Predicted effects of substitutions in a 64-residue minibinder against a lipocalin-like domain-containing protein from Chitinophaga

Target sequence: MKYLLLPVFLLICITACKKDNNTITDGASLPKQLNYLTGHWKSYASYYSFGGEPVWKPTENITYLTFNADGGYTNTGNSTYDHFELRATDVDTTLRIYKKGQQSDTAVFFISINENTLVLASRMCIEGCGDKYLREH
Starting binder sequence: LAEFREALRRSPRPYPEYRELIRPPRYQMSEREFLRRFEAILERHAGDGARLRRAFERMKRELA

The predicted pose of the binder on its target:
């Protein structure tokens, strides 16, 4: 049953994750700007790819992100980093997360900001991976 | 990064260890730390692929 070995992650996630993901709407896409990123975000789902379509899984361990207007960053699941910066290029804006005073040791993410959700996808995750968060009010 | 991605797909031997490297929550590491860990993976497979090693070295220069 090669179907079970290769697409098992895909099939299992489709039936379970599809329902969970389909009950949360992103809302409209927002510009990748500080005022839309600032706030509090609760982990909702994560994904990774094995060379095919990404498979979304509900988050097992709830974490919270905070982006402050002064550049402060917190992540309840990882206390390594305490600062962030949005860096615009000609074609995109990336999120850079680091420890103040150690900017040479930076994590870099592609982002999507929506009315209700935030997606962070690590630039180093070449095959595709990321985390989806729900905006808290 | 495109050259590295293609070389990685064609090199099945380091692929399982790469998958573990990017598994949540591990993929939220710095780029420097990722490069260090992936280089260690390549050393364990040193006899495998000059093409993957060369693509990795080019990616390091692009990110520097």

The target was a lipocalin-like domain-containing protein from Chitinophaga. The modelled site combined strand residues, among them Y48, F109, L120, S122 and D131, with loops that included S104 to T106 and R123 to C129. It was therefore mixed in character: greasy and aromatic side chains lay beside the acidic D105, E127 and D131 and the basic R123. No binding was measured for this work; every structure and every effect described here is a computed prediction.

The starting binder was a small helical protein. In its model, L1, F4 and R5 lay against target I126, R9 formed a salt bridge with E127, and the Y18 side chain hydrogen-bonded to the backbone of I126. The loop residue Y27 sat among S122, C129, G130 and D131. At the start of helix 3, E31 paired with R123, while F34 and L63 rested on M124. This design served as the first baseline.

The first mutant carried G49S, a substitution in helix 3. G49 had no steady contact with the target. From what the model said, G49S likely had no effect on binding, and the baseline was kept. The new serine could not be placed reliably. Because the original glycine was not part of the interface, a small polar side chain there had little to disturb.

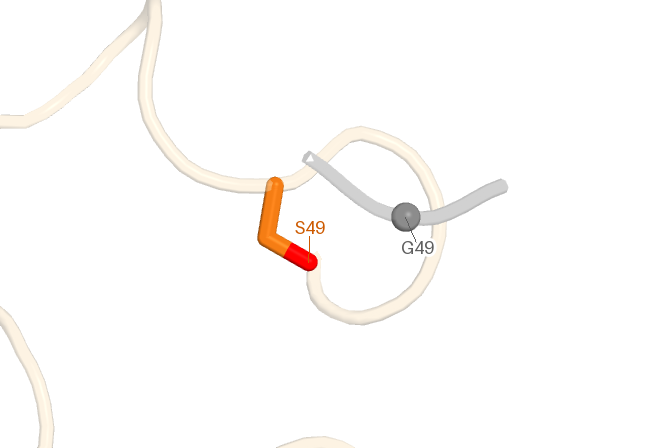
Close-up of G49S, with the old side chain in gray, the new one in orange and the target in blue, although no target residue is close enough to be drawn. Throughout, dashed lines are the polar contacts of just the one model drawn; the text follows the consensus of the predictions, so the two can differ.

The next mutant carried Y27R. In the baseline, the loop residue Y27 packed on S122, C129, G130 and D131, and hydrogen-bonded to D131 and to the backbone of G130; its own backbone also bonded to S122. Assuming the binder acquired Y27R, the complex with the target was predicted to be as stable as before. The baseline did not change. The position of R27 was uncertain, so the contacts did not explain how the loss of the tyrosine was offset.

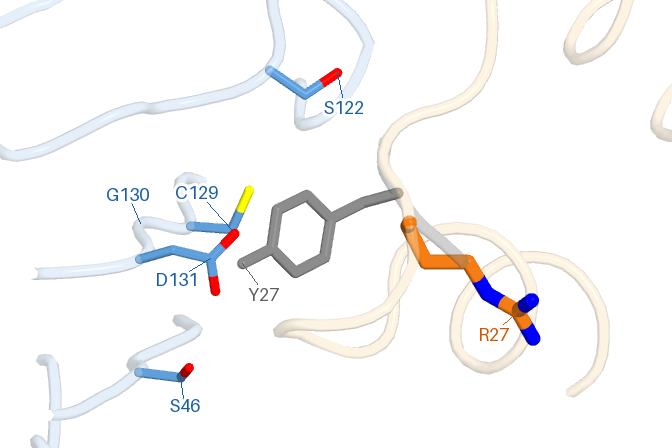
Close-up of Y27R near target residues S122, C129, G130 and D131.

Two loop substitutions were then combined, Y27F and M29D. Y27 had the contacts just described, whereas M29 only grazed target Y81 and A107. Variant Y27F/M29D was predicted to behave as a compromised binder, and the baseline was retained. Neither new side chain had a dependable placement. Phenylalanine keeps the aromatic ring but lacks the hydroxyl group, so lost hydrogen bonding may have contributed; the share due to M29D could not be separated.

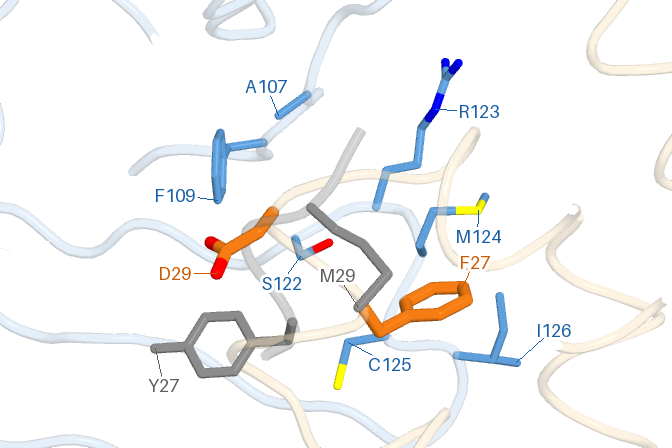
Close-up of Y27F and M29D laid onto the earlier design's pose, with target residues including A107, F109, S122 and M124.

R5H altered helix 1, where the arginine lay against I126. From what the model said, R5H likely had no effect on binding, so the baseline stood. The histidine was not confidently positioned. Both side chains are polar, and the result suggested that this edge of the site did not depend strongly on the longer arginine.

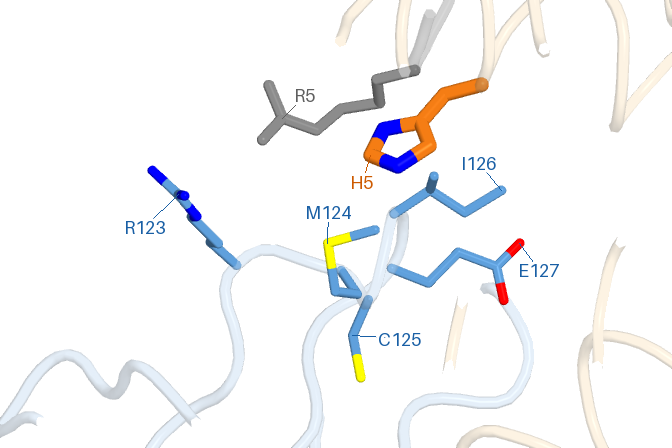
Close-up of R5H near target residues R123, M124, C125, I126 and E127.

F4W exchanged one aromatic residue for a larger one in helix 1. F4 packed on I126. Assuming the binder acquired F4W, the complex with the target was predicted to be more stable, and this mutant became the new baseline. W4 stayed against I126, where its larger aromatic surface probably suited the greasy isoleucine. Nearby, R5 moved from I126 to E127, L35 gained contact with M124, and L1 left I126.

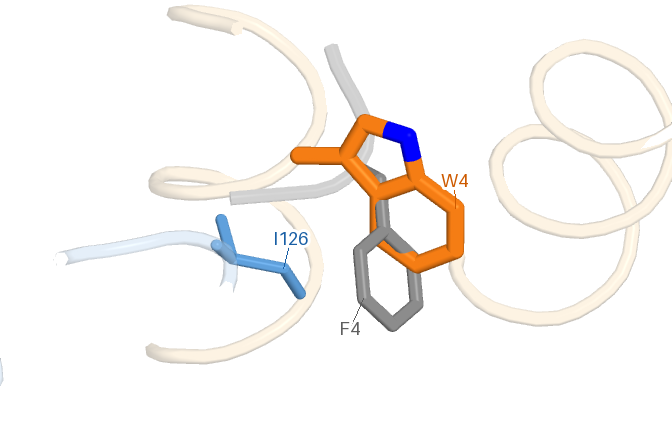
Close-up of F4W, with the old binder laid onto the new pose beside target residue I126.

Y27R was tested again, now on the F4W baseline. Here Y27 packed on F109, S122, C125, C129, G130 and D131; its side chain hydrogen-bonded to D131 and to the backbone of L120 and D131. Variant Y27R was predicted to behave as a compromised binder, and the baseline was kept. Once more the arginine had no reliable placement. The tyrosine now had a broader set of contacts than in the starting design, which may be why its replacement cost more here.

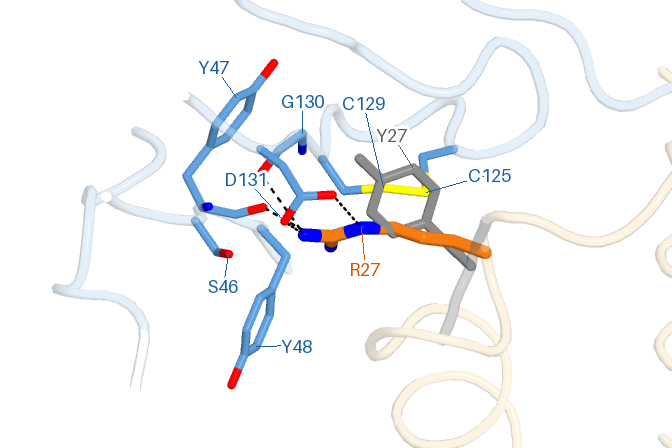
Close-up of Y27R on the later baseline, near target residues Y48, C125, C129, G130 and D131.

R5N placed a shorter, uncharged side chain in helix 1. In this baseline, R5 packed on E127 and formed a salt bridge with it. From what the model said, R5N likely had no effect on binding, and the baseline was unchanged. N5 made no lasting contact with the target. New packing of F38 on I126 and of M59 on M124 may have made up for the lost charge pairing.

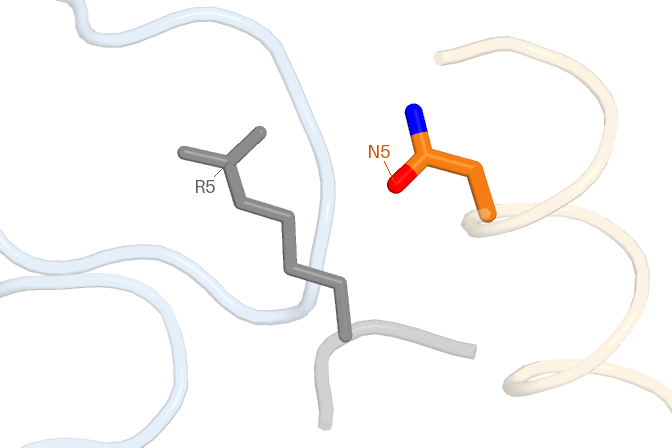
Close-up of R5N, with the old binder laid onto the new pose and no target residue close enough to be drawn.

R23S shortened a side chain in helix 2, where R23 packed on target Y48. Assuming the binder acquired R23S, the complex with the target was predicted to be less stable; the baseline was retained. S23 could not be placed with confidence. Serine is much smaller than arginine, so it probably offered too little surface to cover the tyrosine.

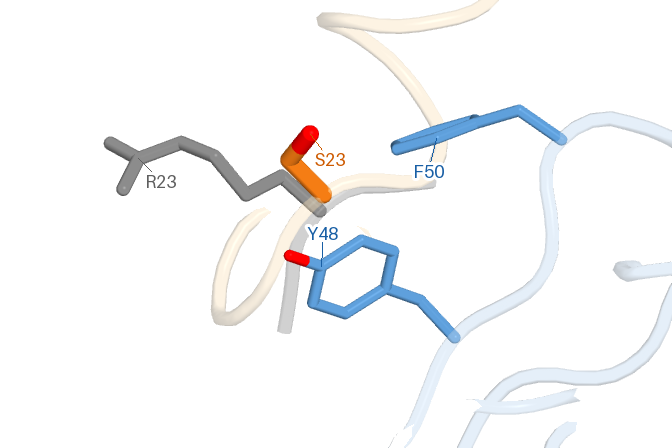
Close-up of R23S near target residues Y48 and F50.

E6A and R32N were introduced together. E6, in helix 1, had no steady target contact, and R32, in helix 3, made only slight contact with S104 and D105. Variant E6A/R32N was predicted to behave as an improved binder and became the baseline. A6 still did not touch the target, but N32 hydrogen-bonded to D105, and the R5 side chain gained a hydrogen bond to the backbone of I126. A neutral polar side chain seemed to suit this acidic spot, although the two substitutions were not tested apart.

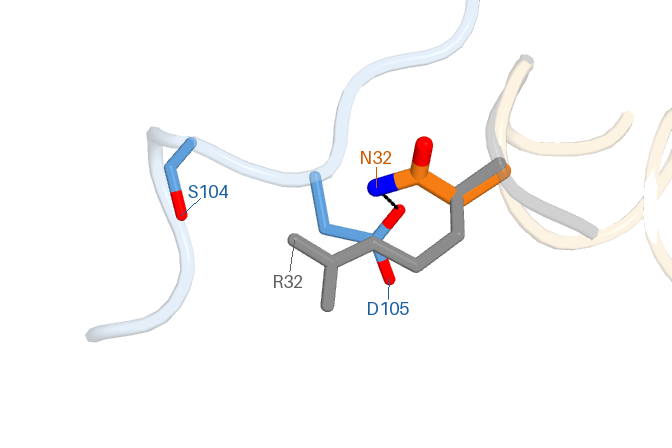
Close-up of R32N near target residues S104 and D105.

R23Y put an aromatic residue at the helix 2 position that packed on Y48. From what the model said, R23Y likely diminished binding by a large margin, and the baseline was not replaced. Y23 still packed on Y48, but the surroundings suffered: Y18 lost its hydrogen bond to the backbone of I126, I22 left Y48, and P24 left S46. The bulky ring may have kept its own contact at the expense of its neighbors.

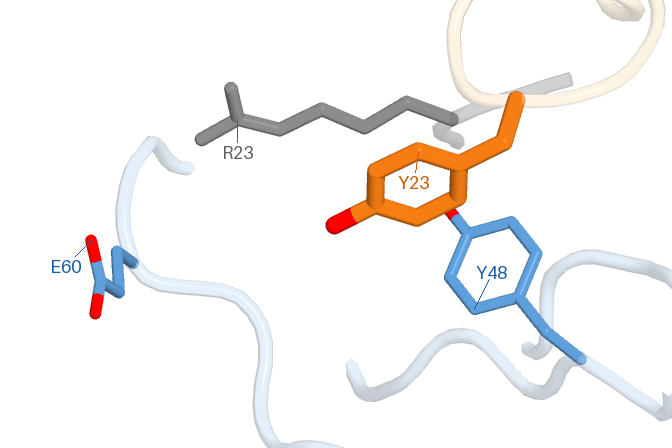
Close-up of R23Y near target residues Y48 and E60.

R23Y was next combined with P16A and P25R. P16, in helix 2, had no steady target contact; R23 packed on Y48; and the loop residue P25 only brushed D131. Assuming the binder acquired P16A, R23Y and P25R, the complex with the target was predicted to be far more stable, and this mutant became the baseline. The binder settled into a shifted pose in which none of the three new side chains held a steady contact. Instead, R26 formed a salt bridge with D131, Y18 hydrogen-bonded to the backbone of M124, and I22 moved from Y48 and C125 to M124. P24 also left S46. The new charge pairing at D131 may have helped. Since R23Y alone had fared badly, the gain depended on its companions, but P16A and P25R were not separated.

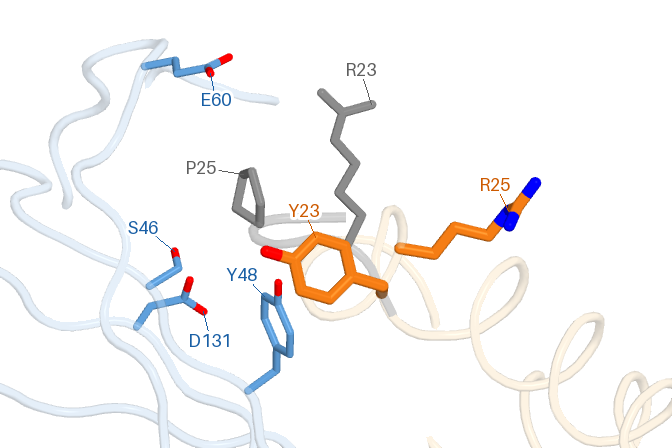
Close-up of R23Y and P25R near target residues S46, Y48, E60 and D131.

L8V and F34L trimmed two hydrophobic residues, L8 in helix 1, which packed on I126, and F34 in helix 3, which packed on M124. Variant L8V/F34L was predicted to behave as a compromised binder, and the baseline remained. V8 and L34 kept the same target partners, while Y18 lost its hydrogen bond to the backbone of I126. Both replacements were smaller, so reduced hydrophobic cover was a plausible cause, though the two effects could not be divided.

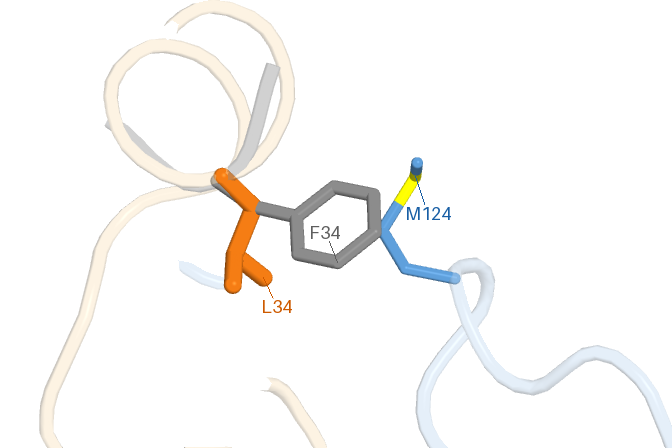
Close-up of F34L near target residue M124.

Y15L removed an aromatic ring and its hydroxyl from helix 2, where Y15 was only lightly in touch with E127. From what the model said, Y15L likely had no effect on binding, and the baseline was kept. L15 met E127 just as lightly. Y18 now packed on E127, R19 formed a salt bridge with it, and R26 hydrogen-bonded to Y48. With so little contact at the outset, the size and polarity of residue 15 probably mattered little.

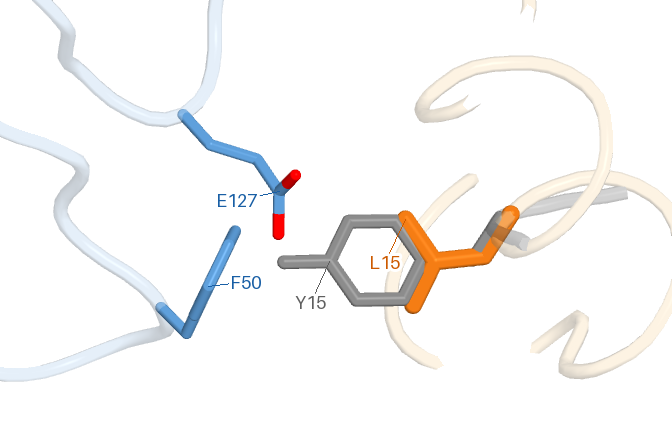
Close-up of Y15L near target residues F50 and E127.

M29P changed the loop residue that lay at the margin of Y81 and A107. Assuming the binder acquired M29P, the complex with the target was predicted to be far less stable, so the baseline stayed. P29 made the same marginal contacts, and N32 gained a hydrogen bond to the backbone of S104. However, R26 lost its salt bridge with D131, Y27 left F109, and I22 moved from M124 to C125. The loss of charge pairing at D131 was a likely contributor.

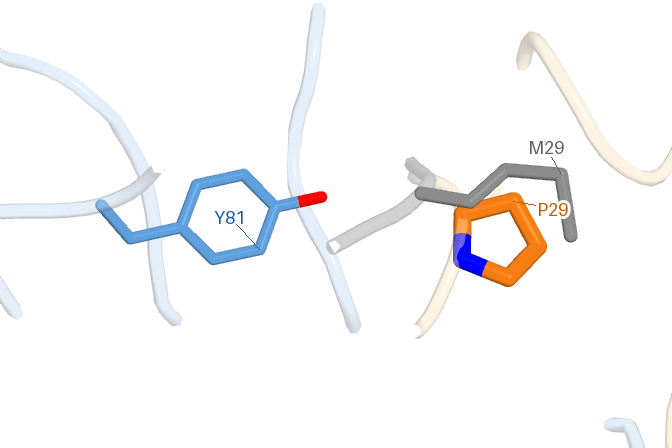
Close-up of M29P near target residue Y81.

R26A, Y27I and M29L altered the same loop together. R26 formed a salt bridge with D131. Y27 packed on F109, L120 and D131 and hydrogen-bonded to D131 and Y133, while M29 skimmed Y81 and A107. Variant R26A/Y27I/M29L was predicted to behave as a severely compromised binder, and the baseline was kept. A26 packed on C129, and I27 on F109, C129, G130 and D131; L29 held no steady contact. I22 and Y23 reached F50, but Q28 left N78, L63 left R123, and the S30 backbone lost its hydrogen bond to Y81. The new side chains could not replace the lost charge and hydroxyl interactions, a probable cause that could not be assigned to one substitution.

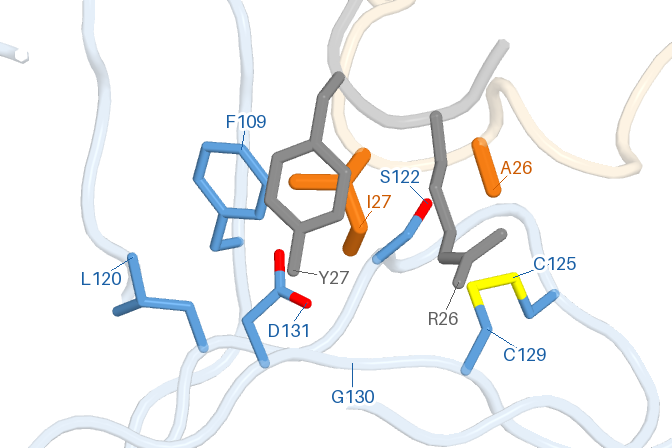
Close-up of Y27I and R26A, with the old binder laid onto the new pose near target residues including F109, L120, C129 and D131.

Q28L replaced a polar loop residue that packed on N78. From what the model said, Q28L likely diminished binding by a large margin, and the baseline was not changed. L28 still packed on N78, its backbone hydrogen-bonded to Y81, and the R9 side chain gained a hydrogen bond to the backbone of I126. Y27, however, lost its packing on L120 and its hydrogen bond to Y133. A greasy side chain was probably a poorer match than glutamine for the polar asparagine.

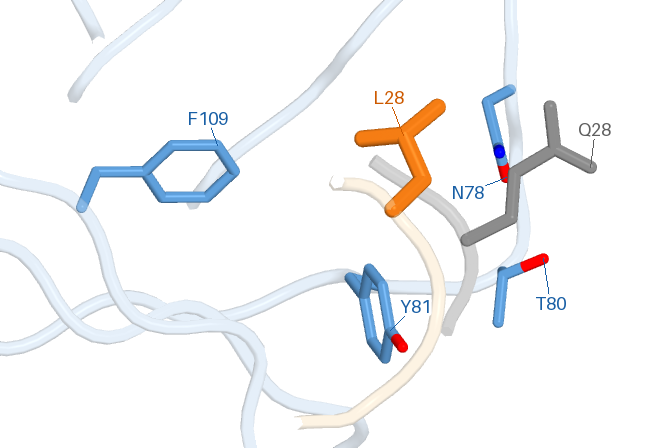
Close-up of Q28L near target residues N78, T80, Y81 and F109.

L1I and Y27I were paired next. L1, at the start of the chain, had no steady contact with the target, whereas Y27 packed on F109, L120 and D131 and hydrogen-bonded to D131 and Y133. Assuming the binder acquired L1I and Y27I, the complex with the target was predicted to be far less stable, and the baseline was retained. I1 packed on R123, but I27 kept only F109. Y23, R26 and N32 gained hydrogen bonds, to the backbone of S49, to S46 and to the backbone of S104 respectively; N32 gave up D105, and L63 gave up R123. Isoleucine lacks the ring and hydroxyl of tyrosine, which probably weakened this part of the interface, although L1I was not isolated.

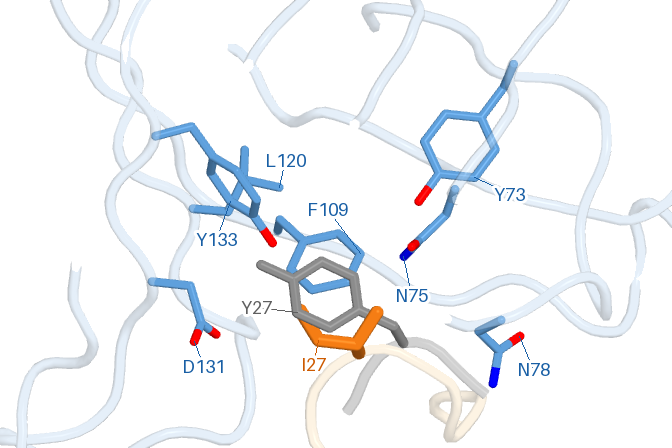
Close-up of Y27I near target residues F109, L120, D131 and Y133.

G49S was tried again, on the present baseline. G49 in helix 3 still had no steady target contact. Variant G49S was predicted to behave as an improved binder and became the baseline. S49 did not touch the target either; the one recorded gain was packing of L1 on F110. The contacts did not show how a serine outside the interface brought this about, or why the same substitution had made no difference in the starting design.

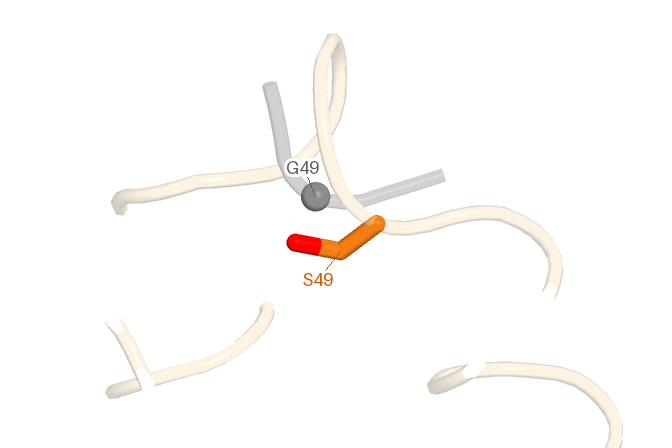
Close-up of G49S on the later baseline, with no target residue close enough to be drawn.

L1Y and N32D were then combined. L1 packed on F110 and R123, and N32 hydrogen-bonded to D105. From what the model said, L1Y with N32D likely diminished binding by a large margin, and the baseline was kept. The Y1 side chain hydrogen-bonded to the backbone of R123 and C125, but D32 lay close to D105, which carries the same negative charge. Repulsion between them was a likely contributor. R5 also exchanged the backbone of C125 for that of I126, and Q28 moved from N78 to T80. The effect of L1Y alone remained unknown.

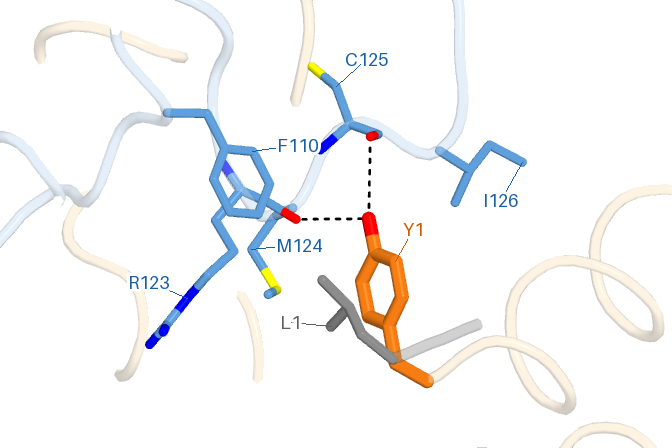
Close-up of L1Y near target residues F110, R123, M124, C125 and I126.

The overall best was therefore the last baseline, which carried F4W, E6A, P16A, R23Y, P25R, R32N and G49S and was predicted to bind far better than the starting design.

Final binder sequence: LAEWRAALRRSPRPYAEYRELIYPRRYQMSENEFLRRFEAILERHAGDSARLRRAFERMKRELA

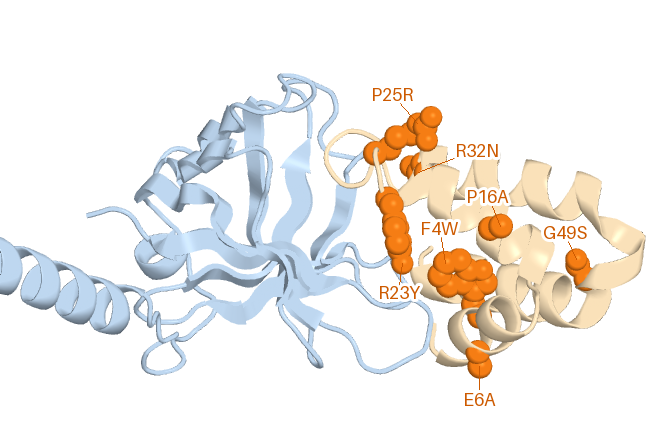
The whole final complex, with the target in pale blue, the binder in pale orange and the side chains that differ from the start shown as orange spheres.

Taken together, the predictions favor a binder that meets each part of this target with matching chemistry. Around I126 and M124 they favor broad hydrophobic side chains: tryptophan at position 4, and leucine at 8 and phenylalanine at 34 rather than the smaller pair tested jointly. At position 27 they favor tyrosine, whose ring packs on F109 and L120 while its hydroxyl group allows hydrogen bonding near D131 and Y133. Arginine there matched it only in the starting design, and phenylalanine and isoleucine were tested only alongside other changes.

Near the acidic residues, the models favor arginine at 26 facing D131 and asparagine at 32 facing D105; an aspartate at 32 is best avoided, with the caution that it was tested together with L1Y. Glutamine is preferred over leucine at 28, beside N78, and proline at 29 should be avoided. Position 23 depends on its surroundings: serine was unfavorable, and tyrosine helped only in company with P16A and P25R. Positions 5 and 15 tolerated the changes tried, in the baselines where they were tried. Serine at 49 is favored only in the later design, for reasons the contacts leave open. The final model also relies on residues that were never varied, notably R9 with E127, E31 with R123, S30 with D105, and Y18 with the backbone of M124 and I126, and keeping them is the cautious choice.